The sulfurtransferase subunit TusD from Methylococcales presents a mixed chemical problem. The site considered here combines a largely nonpolar helical surface, a proline-containing loop and a strand whose backbone offers hydrogen bonds. A nanobody must cover the greasy parts while finding partners for the polar groups it buries. All structures and binding outcomes that follow come from computation, and none has been measured.

Target sequence: MKFALMINGGPYTSQGANSAYGFAVAALAQGHEVLRVFFYGDGVYNAMRDMRPPADEPPLLTGWQALADRHGVDLVICSAAAERRGVLGIGEDVGDSGIAEGFRVAGLGLWVDACLAADRVLVFHG

Starting nanobody: EVQLQASGGGLVQAGGSLRLSCAASGSVFGLYIMAWYRQSPGKERELVAKSDPLITTYADSVKGRFTISNDAAKNTVDLQMNSLKPEDTAVYYCNALVFFLSDSTAEEEDVWGQGTQVTVSS

The predicted pose of the binder on its target:
Amino acid sequence: MKFALMINGGPYTSQGANSAYGFAVAALAQGHEVLRVFFYGDGVYNAMRDMRPPADEPPLLTGWQALADRHGVDLVICSAAAERRGVLGIGEDVGDSGIAEGFRVAGLGLWVDACLAADRVLVFHG
Amino acid sequence: EVQLQASGGGLVQAGGSLRLSCAASGSVFGLYIMAWYRQSPGKERELVAKSDPLITTYADSVKGRFTISNDAAKNTVDLQMNSLKPEDTAVYYCNALVFFLSDSTAEEEDVWGQGTQVTVSS
Repeated sequence: MKFALMINGGPYTSQGANSAYGFAVAALAQGHEVLRVFFYGDGVYNAMRDMRPPADEPPLLTGWQALADRHGVDLVICSAAAERRGVLGIGEDVGDSGIAEGFRVAGLGLWVDACLAADRVLVFHG
Repeated sequence: EVQLQASGGGLVQAGGSLRLSCAASGSVFGLYIMAWYRQSPGKERELVAKSDPLITTYADSVKGRFTISNDAAKNTVDLQMNSLKPEDTAVYYCNALVFFLSDSTAEEEDVWGQGTQVTVSS
């Protein structure tokens, strides 16, 4: 089964991001595919390179990066949502945005493409 | 409907080993955040081991002796208990967060298994 996941909630502020990660791991372990994870709204904060979670909380950023590296999960941050929240640089040199490796920035068109390709579309709210 | 079934308990001499197993059944999509708890008479239920995909946690009293493991393909979680002591005597409960699918989301449910008795004689 092919999944497309949308995450609307930030890391460590609600269960939405943690639940989405747990679902992605479970899906991959069951032999399913996670085609794309699209970070929308406050979900864009999940990709911040310099997060420092408390020691007793899961290192979600590292987890996402491992899924992208080991399973080819396409991690996409909504460009408009990221710009609105100031997590991207402005001007010609936007490459130093504080976005962690393994994430890419794109518009909602990639979300639509994922929805068309997936067997199931799941939204995890913050 | 999701059910967790715990097994593998029994009577064992101090220094011995047991392997507890917990299997999920029903319309289970998958498990994550799996745990074993135990409860002795007159005491509160305590965490023994917890397996999050990113972090494994053990109670100090069992570190180095117990190992939690899972088989995601079979939806099972096991607890290997070595070097057992009389103070490990308790009813052991498995617990998991379980996913099931709806049309537009994955629902989570916190599910408990029935206990299995572990008795360690000196």

Residues are numbered sequentially along each chain, rather than by an antibody convention. At the outset, binder F29 in CDR1 lies against target F3, F23, A26, A27 and H32. CDR2 covers target Y21, V25 and the loop from P58 to L60, while CDR3 reaches across target F23 to the strand running from R120 to F124. Each mutant is built from, and compared with, the current lead, which is initially the starting nanobody.

## Mutant 1: position 52

Changing D to G at position 52, in CDR2, gives a much poorer predicted binder. The aspartate only grazes target P58, yet without it the model cannot place the nanobody reliably. So small a contact does not explain the result. Glycine may loosen the loop that presents binder P53 and L54. The starting design remains the lead.

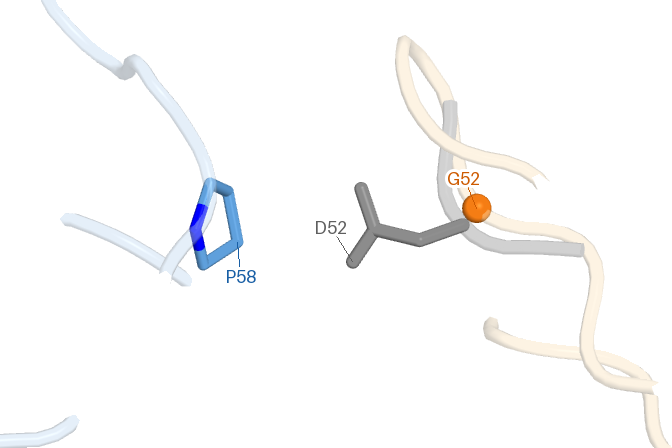
D to G at position 52 near target P58, with the mutant laid onto the earlier pose; the old side chain is gray, the new one orange and the target's residues blue. Only one of the repeated predictions is pictured each time, with dashes for its possible hydrogen bonds; only those that persist from model to model count as bonds in the text.

## Mutant 2: position 32

With Y to N at position 32, in CDR1, the modelled interface improves. The tyrosine rested against target G22, whereas the smaller asparagine just brushes S19 and G22. Elsewhere, binder P53 gains contact with target Y21, and binder L101 with target R120. Removing a bulky ring may let the neighboring loops settle closer to the target. This mutant becomes the current lead.

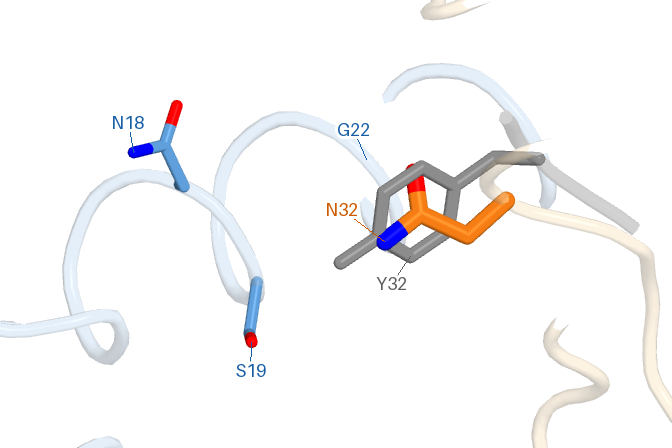
Y to N at position 32, with target N18, S19 and G22.

## Mutant 3: positions 32, 101, 102 and 104

Together, N to L at position 32, L to E at 101, S to E at 102 and S to I at 104 are predicted to impair binding severely. No dependable docking emerges. In the lead, binder N32 lightly meets the target helix, L101 lies against target F3, F23 and R120, and S102 and S104 make backbone hydrogen bonds with target R120 and V123, respectively. Placing a charged glutamate against two phenylalanines is a plausible cause, but the four mutations cannot be separated. None is kept.

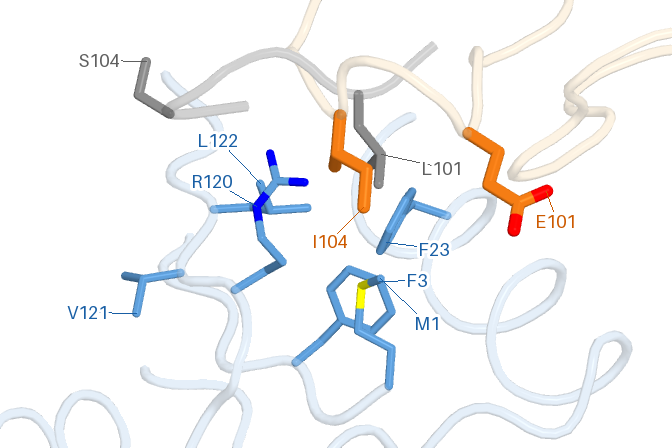
S to I at position 104 and L to E at 101, laid onto the earlier pose, with target M1, F3, F23, R120, V121 and L122.

## Mutant 4: position 30

G to A at position 30, in CDR1, makes a better predicted binder. Glycine had no persistent contact, while alanine lightly touches target A26 and Q30. Binder P53 also picks up target V25, and framework A72 picks up target A29. The added methyl group may fill a small gap or steady the loop. The mutation joins N32 in the current lead.

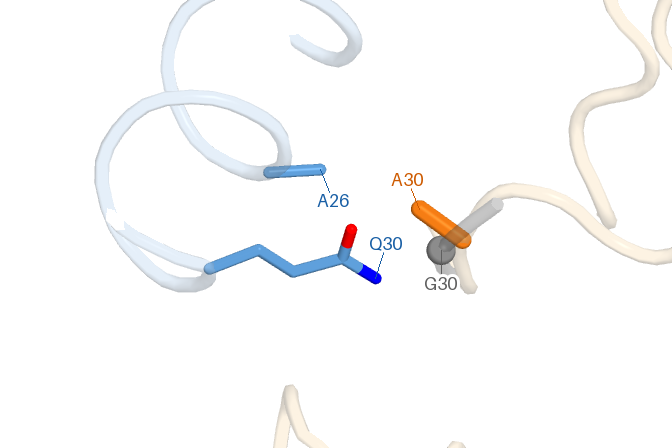
G to A at position 30, with target A26 and Q30.

## Mutant 5: positions 54, 100, 102 and 104

The modelled interface improves with L to F at position 54, F to V at 100, S to G at 102 and S to T at 104. Binder F54 meets the same target residues as leucine did, Y21, P58, P59 and L60, and a flat ring is chemically well suited to tyrosine and proline. Position 100 makes no lasting contact before or after.

Binder positions 102 and 104 retain their backbone hydrogen bonds with target R120 and V123. Binder D103 gains one with R120, while T105 loses its bond to the V123 backbone and P53 leaves target V25. No single mutation can take the credit, and all four are carried forward.

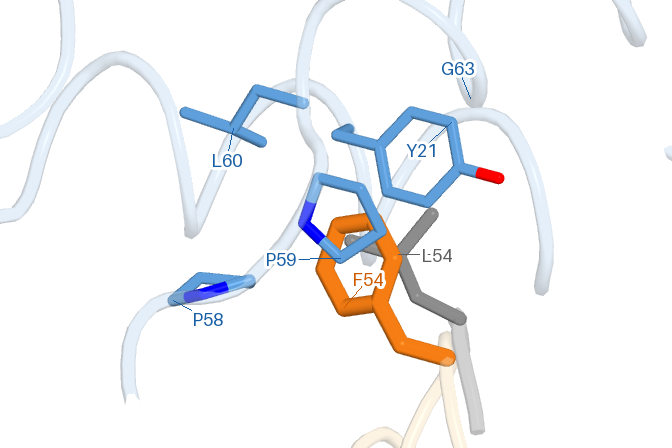
L to F at position 54, with target Y21, P58, P59, L60 and G63.

## Mutant 6: position 31

L to G at position 31, in CDR1, is predicted to impair binding greatly. Both residues merely skim target A26, but the surroundings rearrange. Binder I33 now meets target G22, and D52 contacts and hydrogen-bonds to Y21. Meanwhile, binder P53 and F54 both lose Y21, and F54 loses P58 too. The leucine may therefore help organize the binding loops. L31 stays.

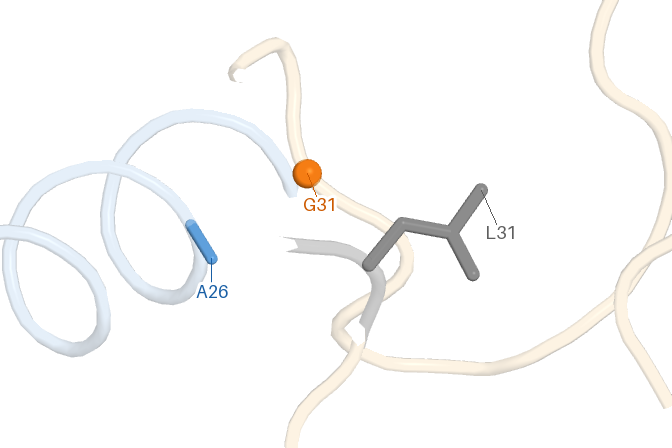
L to G at position 31, with target A26.

## Mutant 7: position 99

After F to L at position 99, in CDR3, the modelled interface deteriorates sharply. Phenylalanine covered target G22 and F23, whereas leucine reaches only F23, and a renewed contact between binder P53 and target V25 does not compensate. Glycine leaves a flat patch on a helix, which an aromatic ring probably covers better than a branched chain. The lead keeps F99.

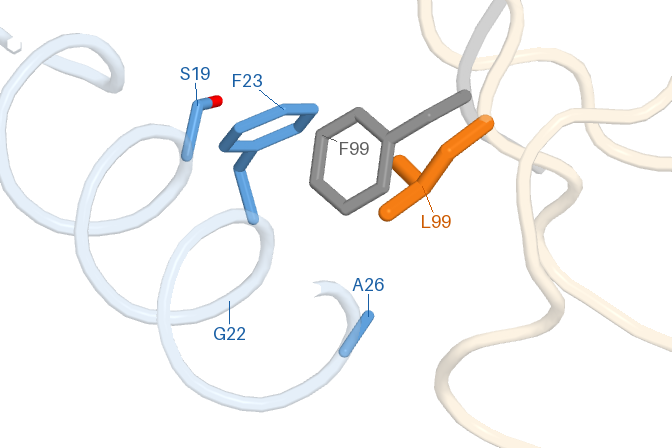
F to L at position 99, with target S19, G22, F23 and A26.

## Mutant 8: positions 31, 54, 102 and 104

Combining L to F at position 31, F to L at 54, G to S at 102 and T to S at 104 yields a far poorer predicted binder. Binder F31 still only skims target A26, and L54 holds Y21 and P58 but misses P59 and L60. The backbone bonds at 102 and 104 persist, while binder P53 regains target V25 and T105 its bond to V123. Reduced coverage of the proline loop may contribute, but three reversions arrive alongside a new residue at 31, so the cause is uncertain. The lead is unchanged.

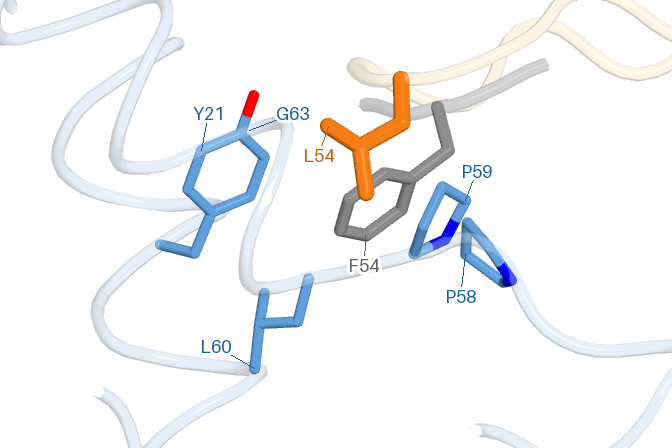
F to L at position 54, with target Y21, P58, P59, L60 and G63.

## Mutant 9: position 31

The mutant with L to Y at position 31 is a much poorer predicted binder. Where leucine hardly met target A26, tyrosine lies against F3, F23, A27 and H32, the patch that binder F29 covers in the lead. F29 loses its backbone hydrogen bond to target Q30. As with glycine at 31, binder I33 engages target G22, and D52 takes over Y21 from P53 and F54. Since smaller and larger residues shift the contacts similarly, leucine appears to support the lead's particular loop arrangement. It is retained.

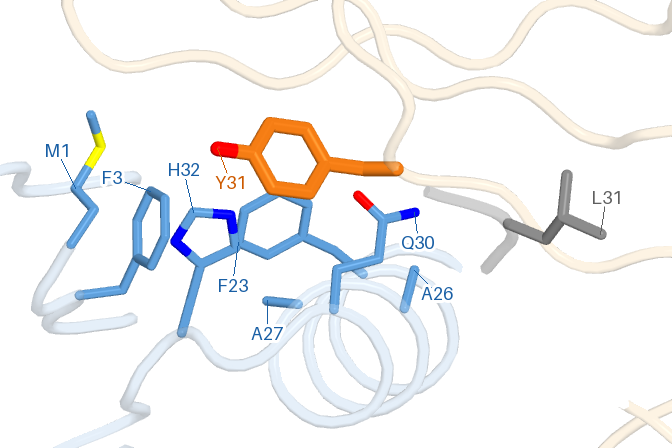
L to Y at position 31, with the old binder laid onto the new pose and target M1, F3, F23, A26, A27, Q30 and H32 drawn.

## Mutant 10: positions 29, 53, 106 and 108

The modelled interface deteriorates drastically with F to L at position 29, P to Q at 53, A to V at 106 and E to G at 108. The model no longer settles on a credible complex. These mutations alter binder F29 on its aromatic patch, P53 against target Y21 and G22, and A106 against target F23 and F124. They also remove the side chain through which binder E108 hydrogen-bonds to target S19. Any of these could matter, and all four are discarded.

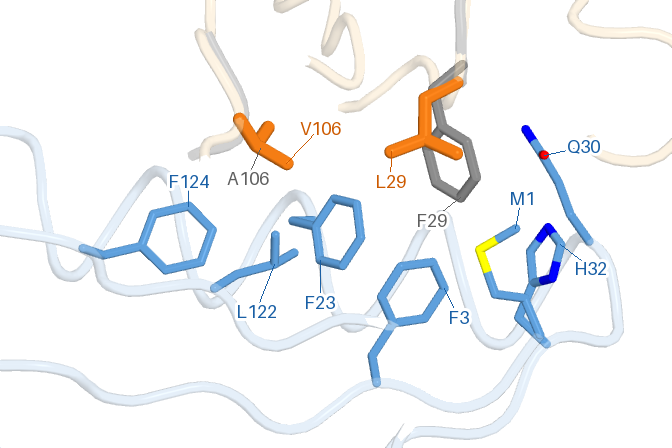
F to L at position 29 and A to V at 106, with target M1, F3, F23, Q30, H32, L122 and F124.

## Mutant 11: position 104

T to I at position 104, in CDR3, leaves predicted binding essentially unchanged. Both residues form a backbone-to-backbone hydrogen bond with target V123, which needs no side-chain hydroxyl. This tolerance suggests that isoleucine was not the main problem in mutant 3, although the background differs. The lead keeps T104.

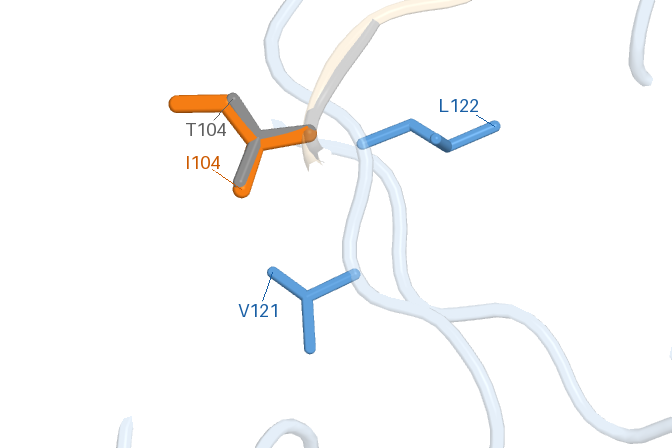
T to I at position 104, with target V121 and L122.

## Mutant 12: position 106

A to L at position 106, in CDR3, is predicted to impair binding. Leucine keeps alanine's contacts with target F23 and F124 and adds L122, while binder F99 gains target A26. However, binder L101 loses target F23, and T104 loses its backbone bond with V123. The larger side chain probably pushes CDR3 away from the strand. A106 remains.

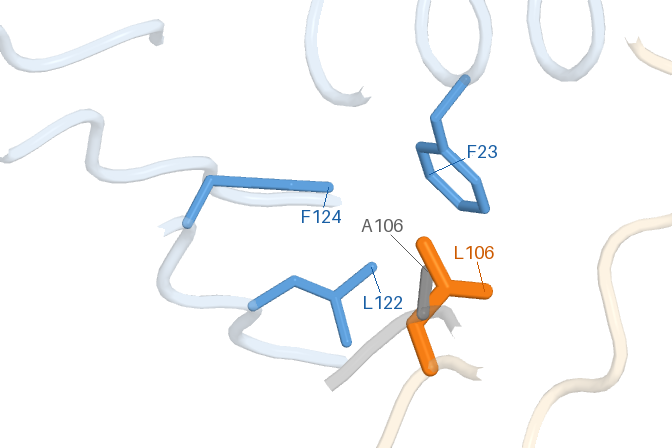
A to L at position 106, with target F23, L122 and F124.

## Mutant 13: position 105

With T to G at position 105, in CDR3, the nanobody is a poorer predicted binder. Either residue makes only glancing contact with target L122 and V123, but binder D103 now loses its backbone hydrogen bond with target R120. Threonine favors an extended backbone, and flexible glycine may hold this segment less well. The mutation is not kept.

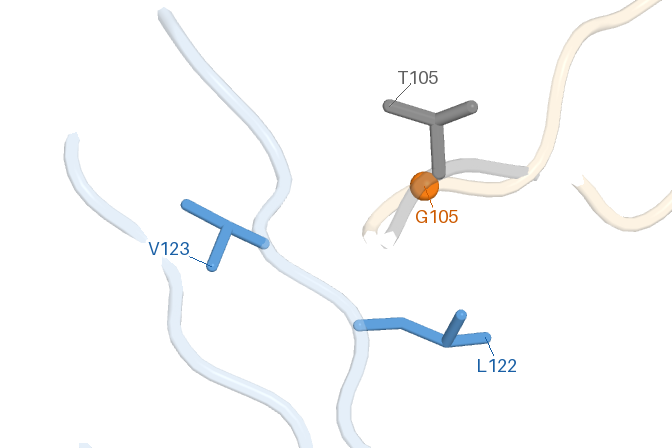
T to G at position 105, with target L122 and V123.

## Mutant 14: position 30

Under A to F at position 30, the modelled interface deteriorates greatly. Alanine lightly touched target A26 and Q30, whereas the ring occupies F3, F23, A27 and H32, displacing binder F29 from the first three. New contacts from binder F99 to target S19 and from L101 to L122 do not offset this. Position 30 seems to accommodate a methyl group, while a ring competes with its neighbor. A30 stays.

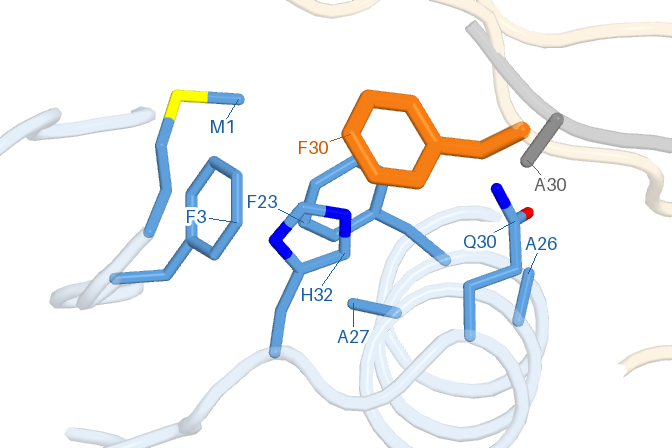
A to F at position 30, with target M1, F3, F23, A26, A27, Q30 and H32.

## Mutant 15: position 103

D to Y at position 103, in CDR3, makes no appreciable difference to predicted binding. The backbone hydrogen bond with target R120 survives. Although aspartate beside arginine suggests a charge pair, the negative charge appears dispensable here. The lead keeps D103.

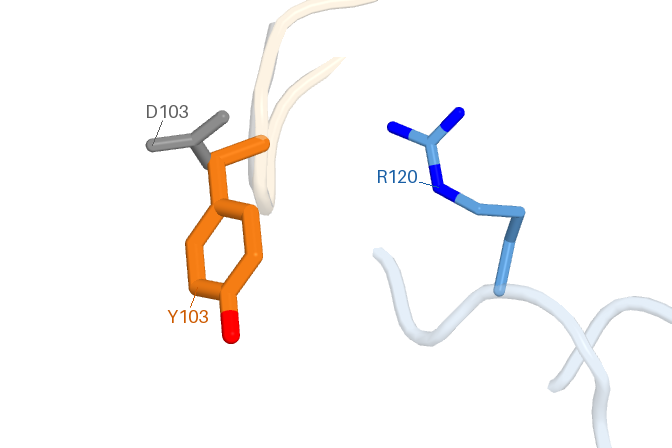
D to Y at position 103, with target R120.

## What the predictions favor

The best design overall is mutant 5, carrying A30, N32, F54, V100, G102 and T104. It is a far better predicted binder than the starting nanobody, and its interface is modelled with confidence.

Final nanobody: EVQLQASGGGLVQAGGSLRLSCAASGSVFALNIMAWYRQSPGKERELVAKSDPFITTYADSVKGRFTISNDAAKNTVDLQMNSLKPEDTAVYYCNALVFVLGDTTAEEEDVWGQGTQVTVSS

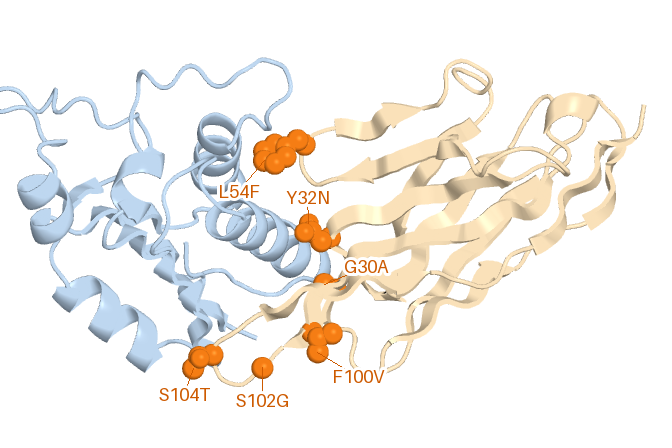
The whole final complex, with the target pale blue, the binder pale orange and side chains that differ from the start as orange spheres.

The predictions favor aromatic cover at three places: binder F29 on target F3, F23, A27 and H32; F99 on G22 and F23; and F54 on Y21 and the P58 to L60 loop. Of these, only F99 is tested by a single substitution. Binder P53 and L101 extend the nonpolar contact. Hydrogen bonds link binder F29, A72 and N75 to target Q30, and binder E108 to target S19.

Along the target strand, the models favor preserving backbone hydrogen bonds from binder positions 102 to 104, with some freedom of side chain at 103 and 104. They prefer alanine at 30 and 106, asparagine over tyrosine at 32, and leucine at 31. The changes to avoid are glycine at 31, 52 or 105, bulk at 106, and additional CDR1 rings that compete for the patch F29 already fills.